A nanobody against an HPt domain-containing protein

A tyrosine, side by side with a tryptophan, marks a largely helical patch on the target, an HPt domain-containing protein from Flavihumibacter. The binder is a nanobody directed at this patch. All structures and binding effects described here come from computation, and none has been measured.

Target sequence: MPVMKTETFDFSAVFDSAYLLEVHDNDLNAIAEIFMTAHEQIINEIHLSKPFAERGDAESLRQRFHRIKPLWGFSGLHYWQQHVQVFEDFCCRKPDRENLKESYHRLIQQMEIGLNLLEMESNRLKNHLH

Starting nanobody: EVQLVESGGGLVEAGGSLRLSCVASGLDLEDVIMAWFRQVPGQEREFVSHIYWKDGDTYYADSVKGRFTISRDNAKNAMYLQMNELKPDDTAVYYCAAVDLSSRRRRNYPGRLFWGQGTQVTVSS

Folding the sequences together gives this model.
């Protein structure tokens, strides 16, 4: 009996491809949708978070970033998900305004790298599917 | 101890070229994303480009696409940024950064983002 070869995609090693395929039932179209949705929502939450960082509002920052944490996870980018968790924990310790702003900006810079990878992979996957 | 050392900055006329270097020590780059950021005083650091060391995949900010090229030299543990067609708006301190993804496989995670001390690029009109 011939083995029906499922259309495969070579995910970048940055992504947990085994997790992605397992959680999304090997549905590459569903994964592409998750990548696009996560990218858009994370960018929006970062934008909305800026006023809280400027005024040193650690609890509001924690709450906003708590909402994006699972988006990193569902995208197979566990490294970034863990960094969001570290930032949430830091916010719980009620840091002063200057330490909070510095930590926030470092996280944003790190997330920008993750967002670029997500955009690139999303485009690669969409091109593969067409 | 992880160290990232930038070099190659300087003063150049608009339309000119510069090549920046970043040499990493104390870090196994196999599973690392190396990046360039830049900062104008009084502004937030701006992403420029990155390269994933394992496969050589690159990414560029829209503002530098077609003018800047990031590359690597595995033997020297070095990353480069070739900057062509420089504009006054490219004037900034350029920073090398590293994201060590190997921490995903270790108990003591997550790894931090590492930074160099920066090198000044000034583009005169």
């Amino acid at each position: 009996m011939p083995v029906m070869k499922t259309e495969t995609f070579d995910f970048s090693a940055v992504f947990d491809s085994a997790y992605l395929l397992e959680v999304h039932d090997n549905d590459l179209n569903a994964i592409a949708e998750i990548f696009m949705t996560a990218h858009e929502q994370i960018i929006n939450e970062i934008h909305l978070s800026k006023p809280f960082a400027e005024r040193g509002d650690a609890e509001s920052l924690r709450q906003r970033f708590h909402r994006i944490k699972p988006l990193w996870g569902f995208s197979g980018l566990h490294y970034w998900q863990q960094h969001v968790q570290v930032f949430e924990d830091f916010c719980c310790r009620k840091p002063d305004r200057e330490n909070l702003k510095e930590s926030y900006h470092r996280l944003i810079q790190q997330m920008e790298i993750g967002l670029n990878l997500l955009e690139m992979e999303s485009n690669r996957l969409k091109n593969h599917l067409h | 101890e992880v160290q990232l050392v930038e070099s190659g900055g300087g003063l150049v006329e608009a339309g000119g070229s510069l090549r920046l270097s970043c040499v990493a020590s104390g870090l196994d780059l196999e599973d690392v994303i190396m990046a360039w950021f830049r900062q104008v005083p009084g502004q937030e650091r701006e992403f420029v480009s990155h390269i994933y060391w394992k496969d050589g995949d690159t990414y560029y900010a829209d503002s530098v696409k077609g003018r800047f090229t990031i590359s690597r030299d595995n033997a020297k543990n070095a990353m480069y940024l070739q900057m062509n067609e420089l504009k006054p708006d490219d004037t900034a301190v350029y920073y090398c950064a590293a994201v060590d993804l190997s921490s995903r496989r270790r108990r003591n995670y997550p790894g931090r983002l590492f930074w160099g001390q920066g090198t000044q690029v000034t583009v005169s009109s």

Numbering is sequential along each chain, not by an antibody scheme. At the start, the binder's CDR3 loop covers target Tyr79, Trp80 and His83, while CDR2 reaches a target loop at Ala13 and Val14. Binder Ile33, Phe37 and His50 gather around target Ile113. Each mutant is made from, and compared with, the best design so far, called the template.

V99T/D100G is predicted to destabilize the complex severely. Binder Val99 rests against target Tyr79, which Asp100 only grazes, and the mutant cannot be placed reliably on the target. A hydroxyl in a nonpolar contact or a glycine loosening CDR3 could be responsible, but the two are not separated.

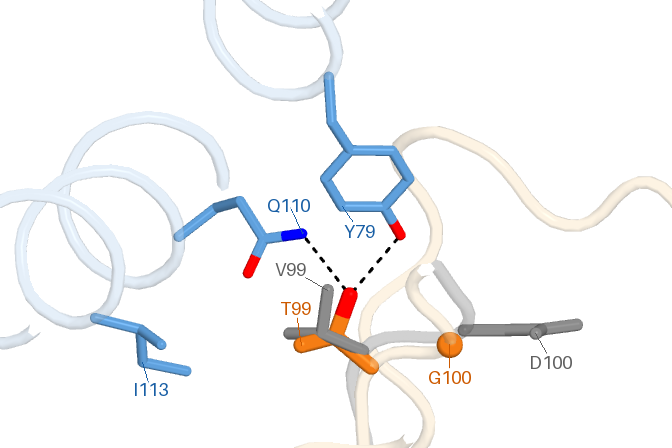
V99T/D100G near target Tyr79, Gln110 and Ile113, with old side chains gray, new ones orange and target residues blue. In every panel, a dashed line is a polar contact in that particular model; the description keeps to bonds found in a majority of the models.

With L101W/S103Y, predicted affinity is far lower. Binder Leu101 fits among target Val14, Tyr79 and Trp80, while Ser103 lies at the edge of Tyr79. No dependable binding mode emerges, perhaps because one or both aromatic replacements are too bulky.

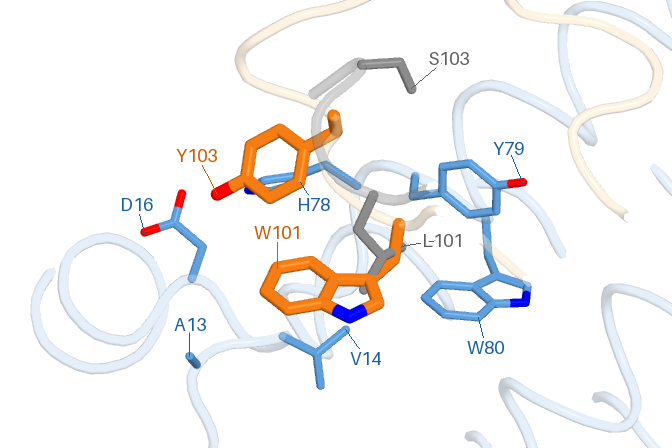
L101W/S103Y near target Val14, Tyr79 and Trp80.

Y59N/L113N is expected to hurt badly. Binder Tyr59 lies against target Asn116 and Met120 and hydrogen-bonds to Glu119, and binder Leu113 leans on target Gln110. Short, polar asparagines probably cannot supply the same reach and packing. The mutant's placement is uncertain, and neither edit can be singled out.

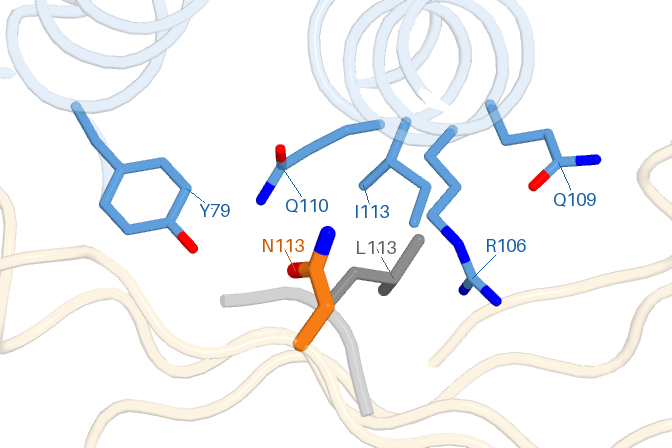
L113N overlaid on the template's pose, near target Gln109, Gln110 and Ile113.

D55E is predicted to strengthen binding. In CDR2, Asp55 scarcely reaches target Ser12, whereas glutamate packs against it and hydrogen-bonds to both Ser12 and the backbone of Ala13. The charge is unchanged, so the extra methylene apparently brings the carboxylate within range. This mutant becomes the template.

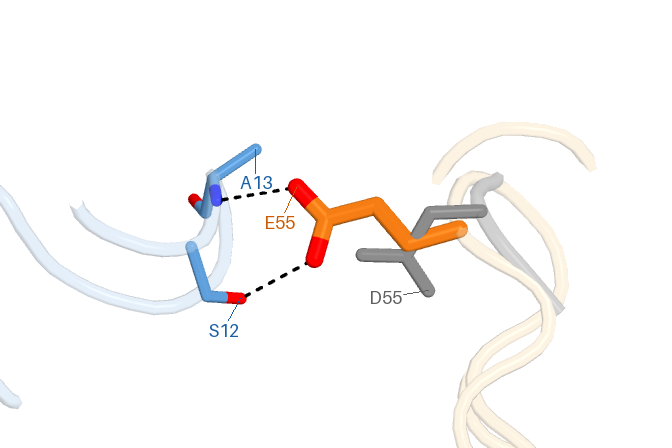
D55E beside target Ser12 and Ala13.

R107I is predicted to weaken binding. In CDR3, Arg107 brushes target Gln82, and the isoleucine finds no lasting partner. So small a change in contacts does not explain the result.

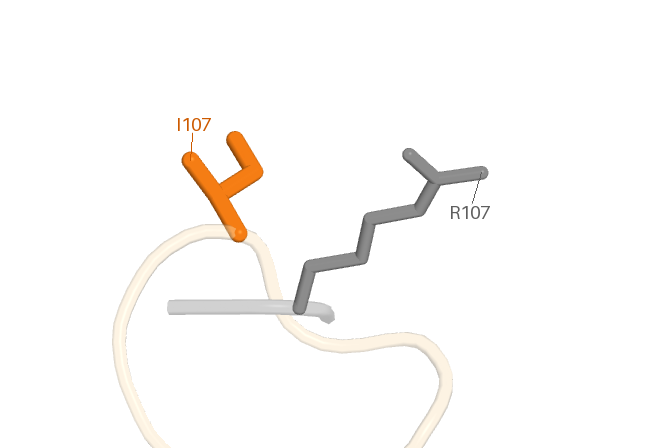
R107I, with the old binder overlaid on the new pose and no target residue close enough to draw.

The mutant Y52F/R107I is predicted to be very damaging. Binder Phe52 keeps the tyrosine's contacts with target Ala13 and Val14, and residue 107 still grazes target Gln82, but the backbone hydrogen bond from binder Gly111 to target His83 disappears. The loss exceeds that of R107I alone, suggesting that Y52F adds a cost.

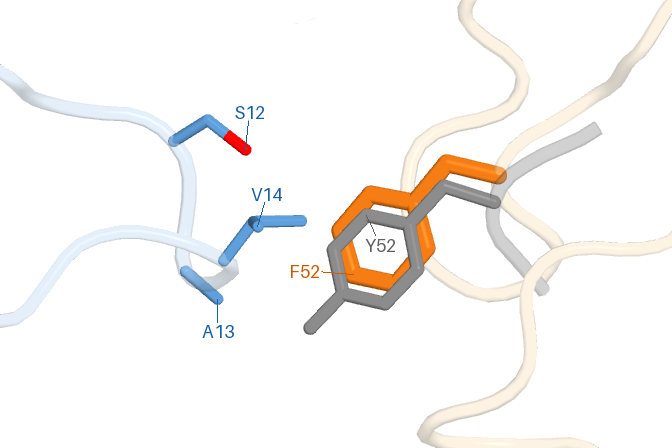
The Y52F edit of the pair, beside target Ser12, Ala13 and Val14.

For Y52F alone, predicted affinity is lower. The ring still meets target Ala13 and Val14, and binder His50 even gains a hydrogen bond to target Asn116. The tyrosine hydroxyl seems to matter, although the contacts do not show why.

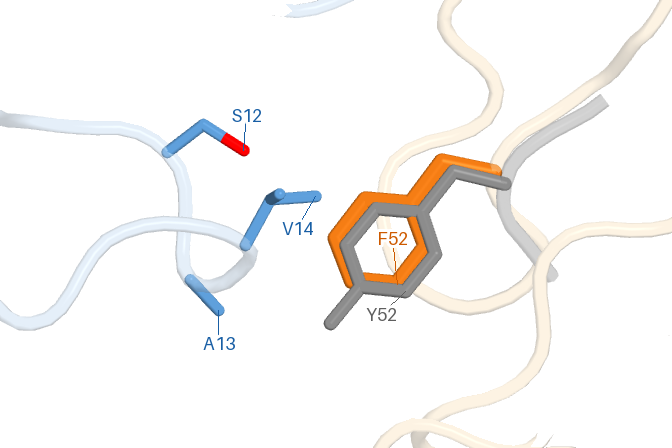
Y52F beside target Ser12, Ala13 and Val14.

R107N is predicted to be tolerated, with essentially no change, and the template stays. Like isoleucine, asparagine makes no persistent contact with the target. The earlier cost of R107I therefore seems to reflect something about isoleucine rather than the loss of a positive charge.

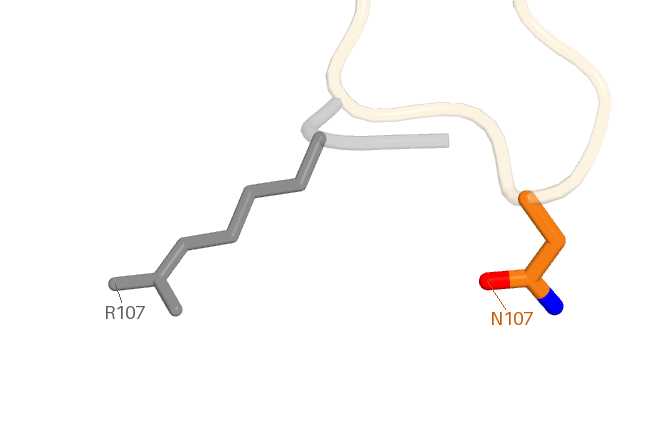
R107N, with the old binder overlaid on the new pose and no target residue within drawing range.

K54R/R107I is expected to hurt. Binder Arg54 settles against target Ala13, which the lysine hardly reaches, but Ile107 remains unengaged and binder Pro110 loses target Val86. The outcome resembles that of R107I alone, so the added CDR2 contact brings no evident benefit.

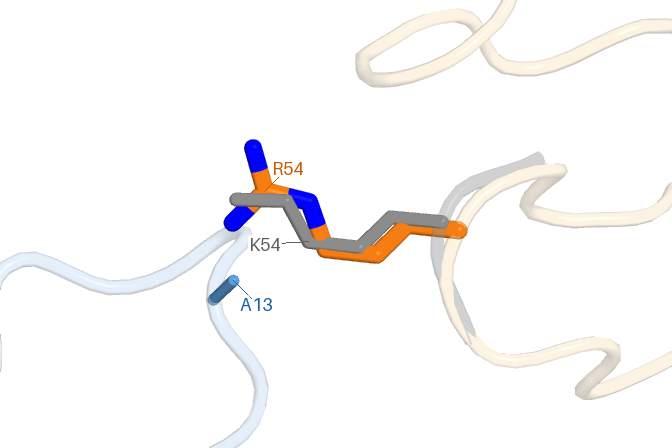
K54R beside target Ala13.

E30D/R107I is predicted to weaken binding greatly. Neither new side chain holds on to the target, yet binder Arg104 loses its hydrogen bonds to the backbone of target Ala13 and Val14, and binder Leu113 leaves target Gln110. Shortening residue 30 in CDR1 may shift the loops indirectly, at least alongside Ile107.

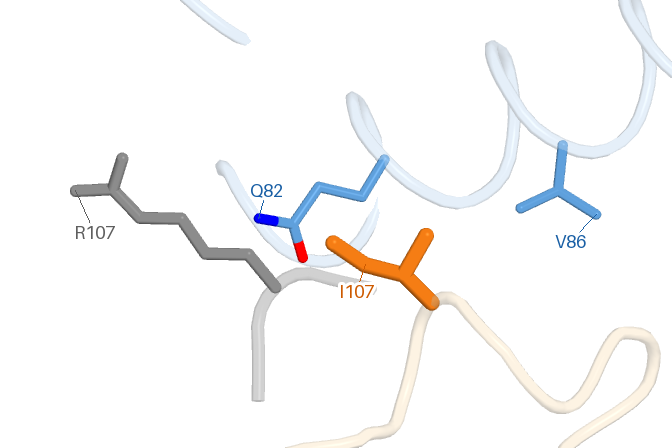
R107I near target Gln82 and Val86, with the old binder overlaid on the new pose.

D57S/R107I leaves predicted affinity about the same and is not adopted. In CDR2, Asp57 lies against target Met120, which the smaller serine only skims, and binder Ile107 has no stable contact. Since R107I alone is unfavorable, serine may be compensating, though the contacts offer no mechanism.

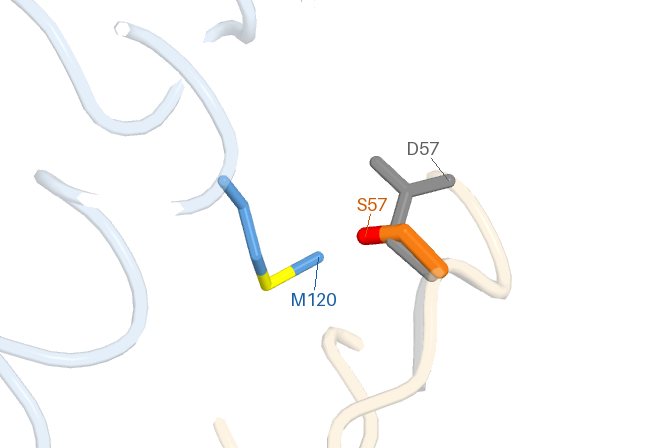
D57S beside target Met120.

L113P is predicted to be severely damaging. Binder Leu113 packs against target Gln110, and with proline no reliable complex is obtained. Proline removes both the branched side chain and the backbone amide hydrogen, which may distort the base of CDR3.

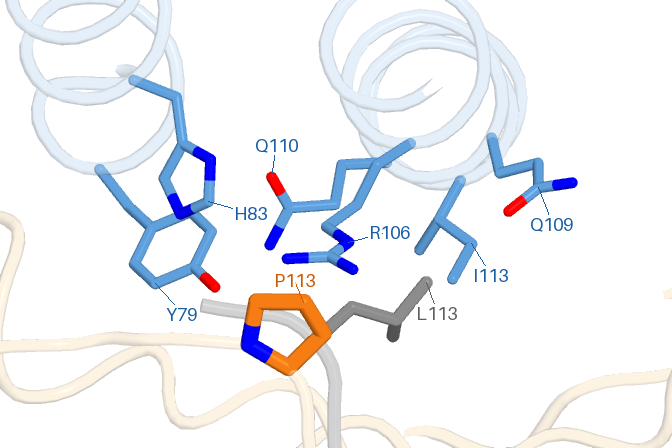
L113P overlaid on the template's pose, near target Gln109, Gln110 and Ile113.

R112E is predicted to stabilize the complex. Binder Arg112 has only glancing contacts with target Tyr79, His83 and Gln110, whereas glutamate forms a salt bridge with target Arg106. Reversing the charge plausibly suits this basic neighbor. The edit joins D55E in the template.

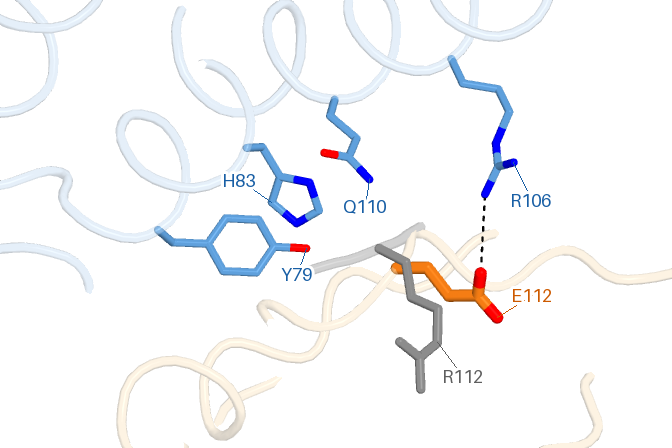
R112E among target Tyr79, His83, Arg106 and Gln110.

On this template, D57S/R107I is predicted to be advantageous, and both edits are kept. Binder Ser57 again only skims target Met120, but Ile107 now packs against target Gln82, His83 and Val86, where the arginine has no lasting contact. Binder Pro110 exchanges target His83 for Phe87 and Phe90, binder His50 gains a hydrogen bond to target Asn116, and binder Ile33 loses target Trp80. The same pair is neutral without R112E, so that edit may position CDR3 to use this nonpolar surface. The separate shares of Ser57 and Ile107 are unknown.

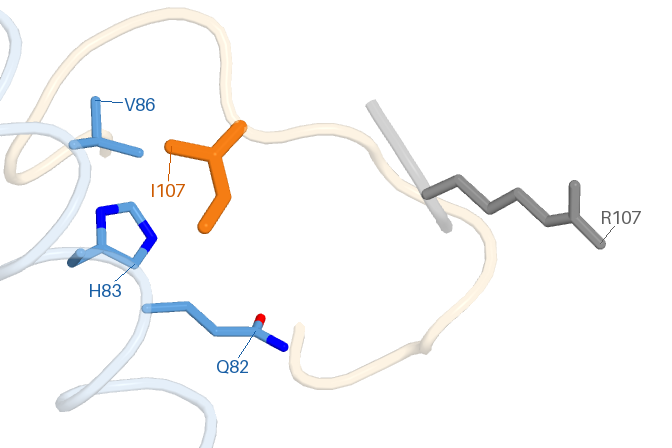
R107I near target Gln82, His83 and Val86, with the old binder overlaid on the new pose.

After I33S, predicted affinity is much lower. In CDR1, Ile33 presses on target Ile113 and Leu117, which serine can hardly reach. Binder Phe37, Tyr52 and Tyr59 also lose packing against target Ile113, Ala13 and Glu119, respectively. This hydrophobic contact appears to steady much of the interface.

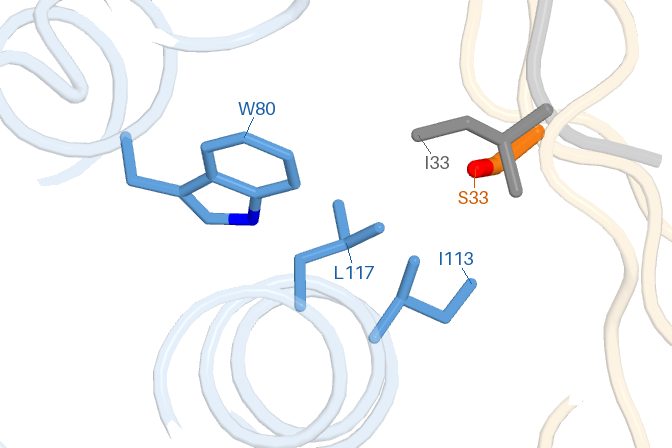
I33S near target Trp80, Ile113 and Leu117.

A35Y is predicted to destabilize the complex sharply. Binder Ala35 makes only marginal contact with target Ile113, and the mutant has no trustworthy docked arrangement. Whatever space lies beside the alanine is probably too small for a tyrosine ring.

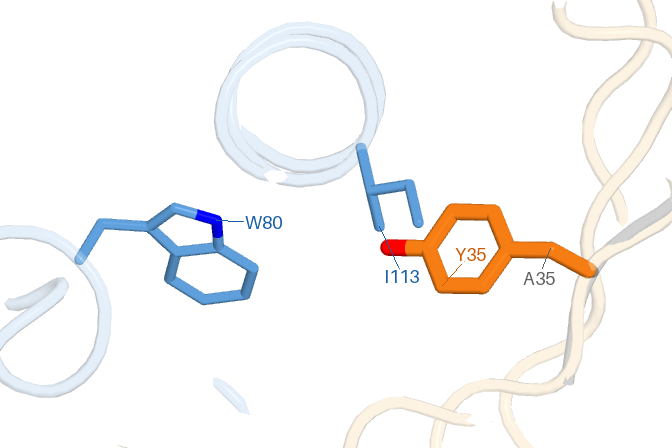
A35Y overlaid on the template's pose, near target Trp80 and Ile113.

The best design overall is D55E/D57S/R107I/R112E, with a confidently modelled interface and a predicted affinity far higher than at the start.

Final nanobody: EVQLVESGGGLVEAGGSLRLSCVASGLDLEDVIMAWFRQVPGQEREFVSHIYWKEGSTYYADSVKGRFTISRDNAKNAMYLQMNELKPDDTAVYYCAAVDLSSRRRINYPGELFWGQGTQVTVSS

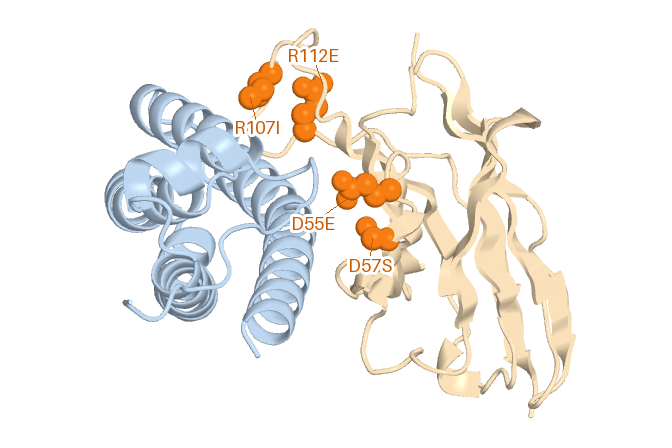
The final complex, with the target pale blue, the binder pale orange and the side chains changed from the start as orange spheres.

The predictions favor a binder with a closely fitted hydrophobic center. Ile33 covers target Ile113 and Leu117, supported by binder Phe37 and His50. Binder Val99 and Leu101 meet target Tyr79, and binder Leu113 rests on target Gln109 and Gln110, although the evidence for positions 99 and 101 comes only from paired edits.

At the rim, they favor tyrosines at binder positions 52 and 59, and a glutamate at 55 long enough to reach target Ser12. Glutamate is also preferred at binder position 112, though in the final model its main contact is a backbone hydrogen bond to target Gln110 rather than the salt bridge. Binder Ile107 suits the surface around target Val86, but appears in a predicted gain only together with binder Ser57 and Glu112.

They disfavor a small polar residue at binder position 33, a bulky ring at 35, loss of the hydroxyl at 52 and proline at 113. They also argue against the paired edits that make CDR3 bulkier or more flexible where it meets the target's Tyr79.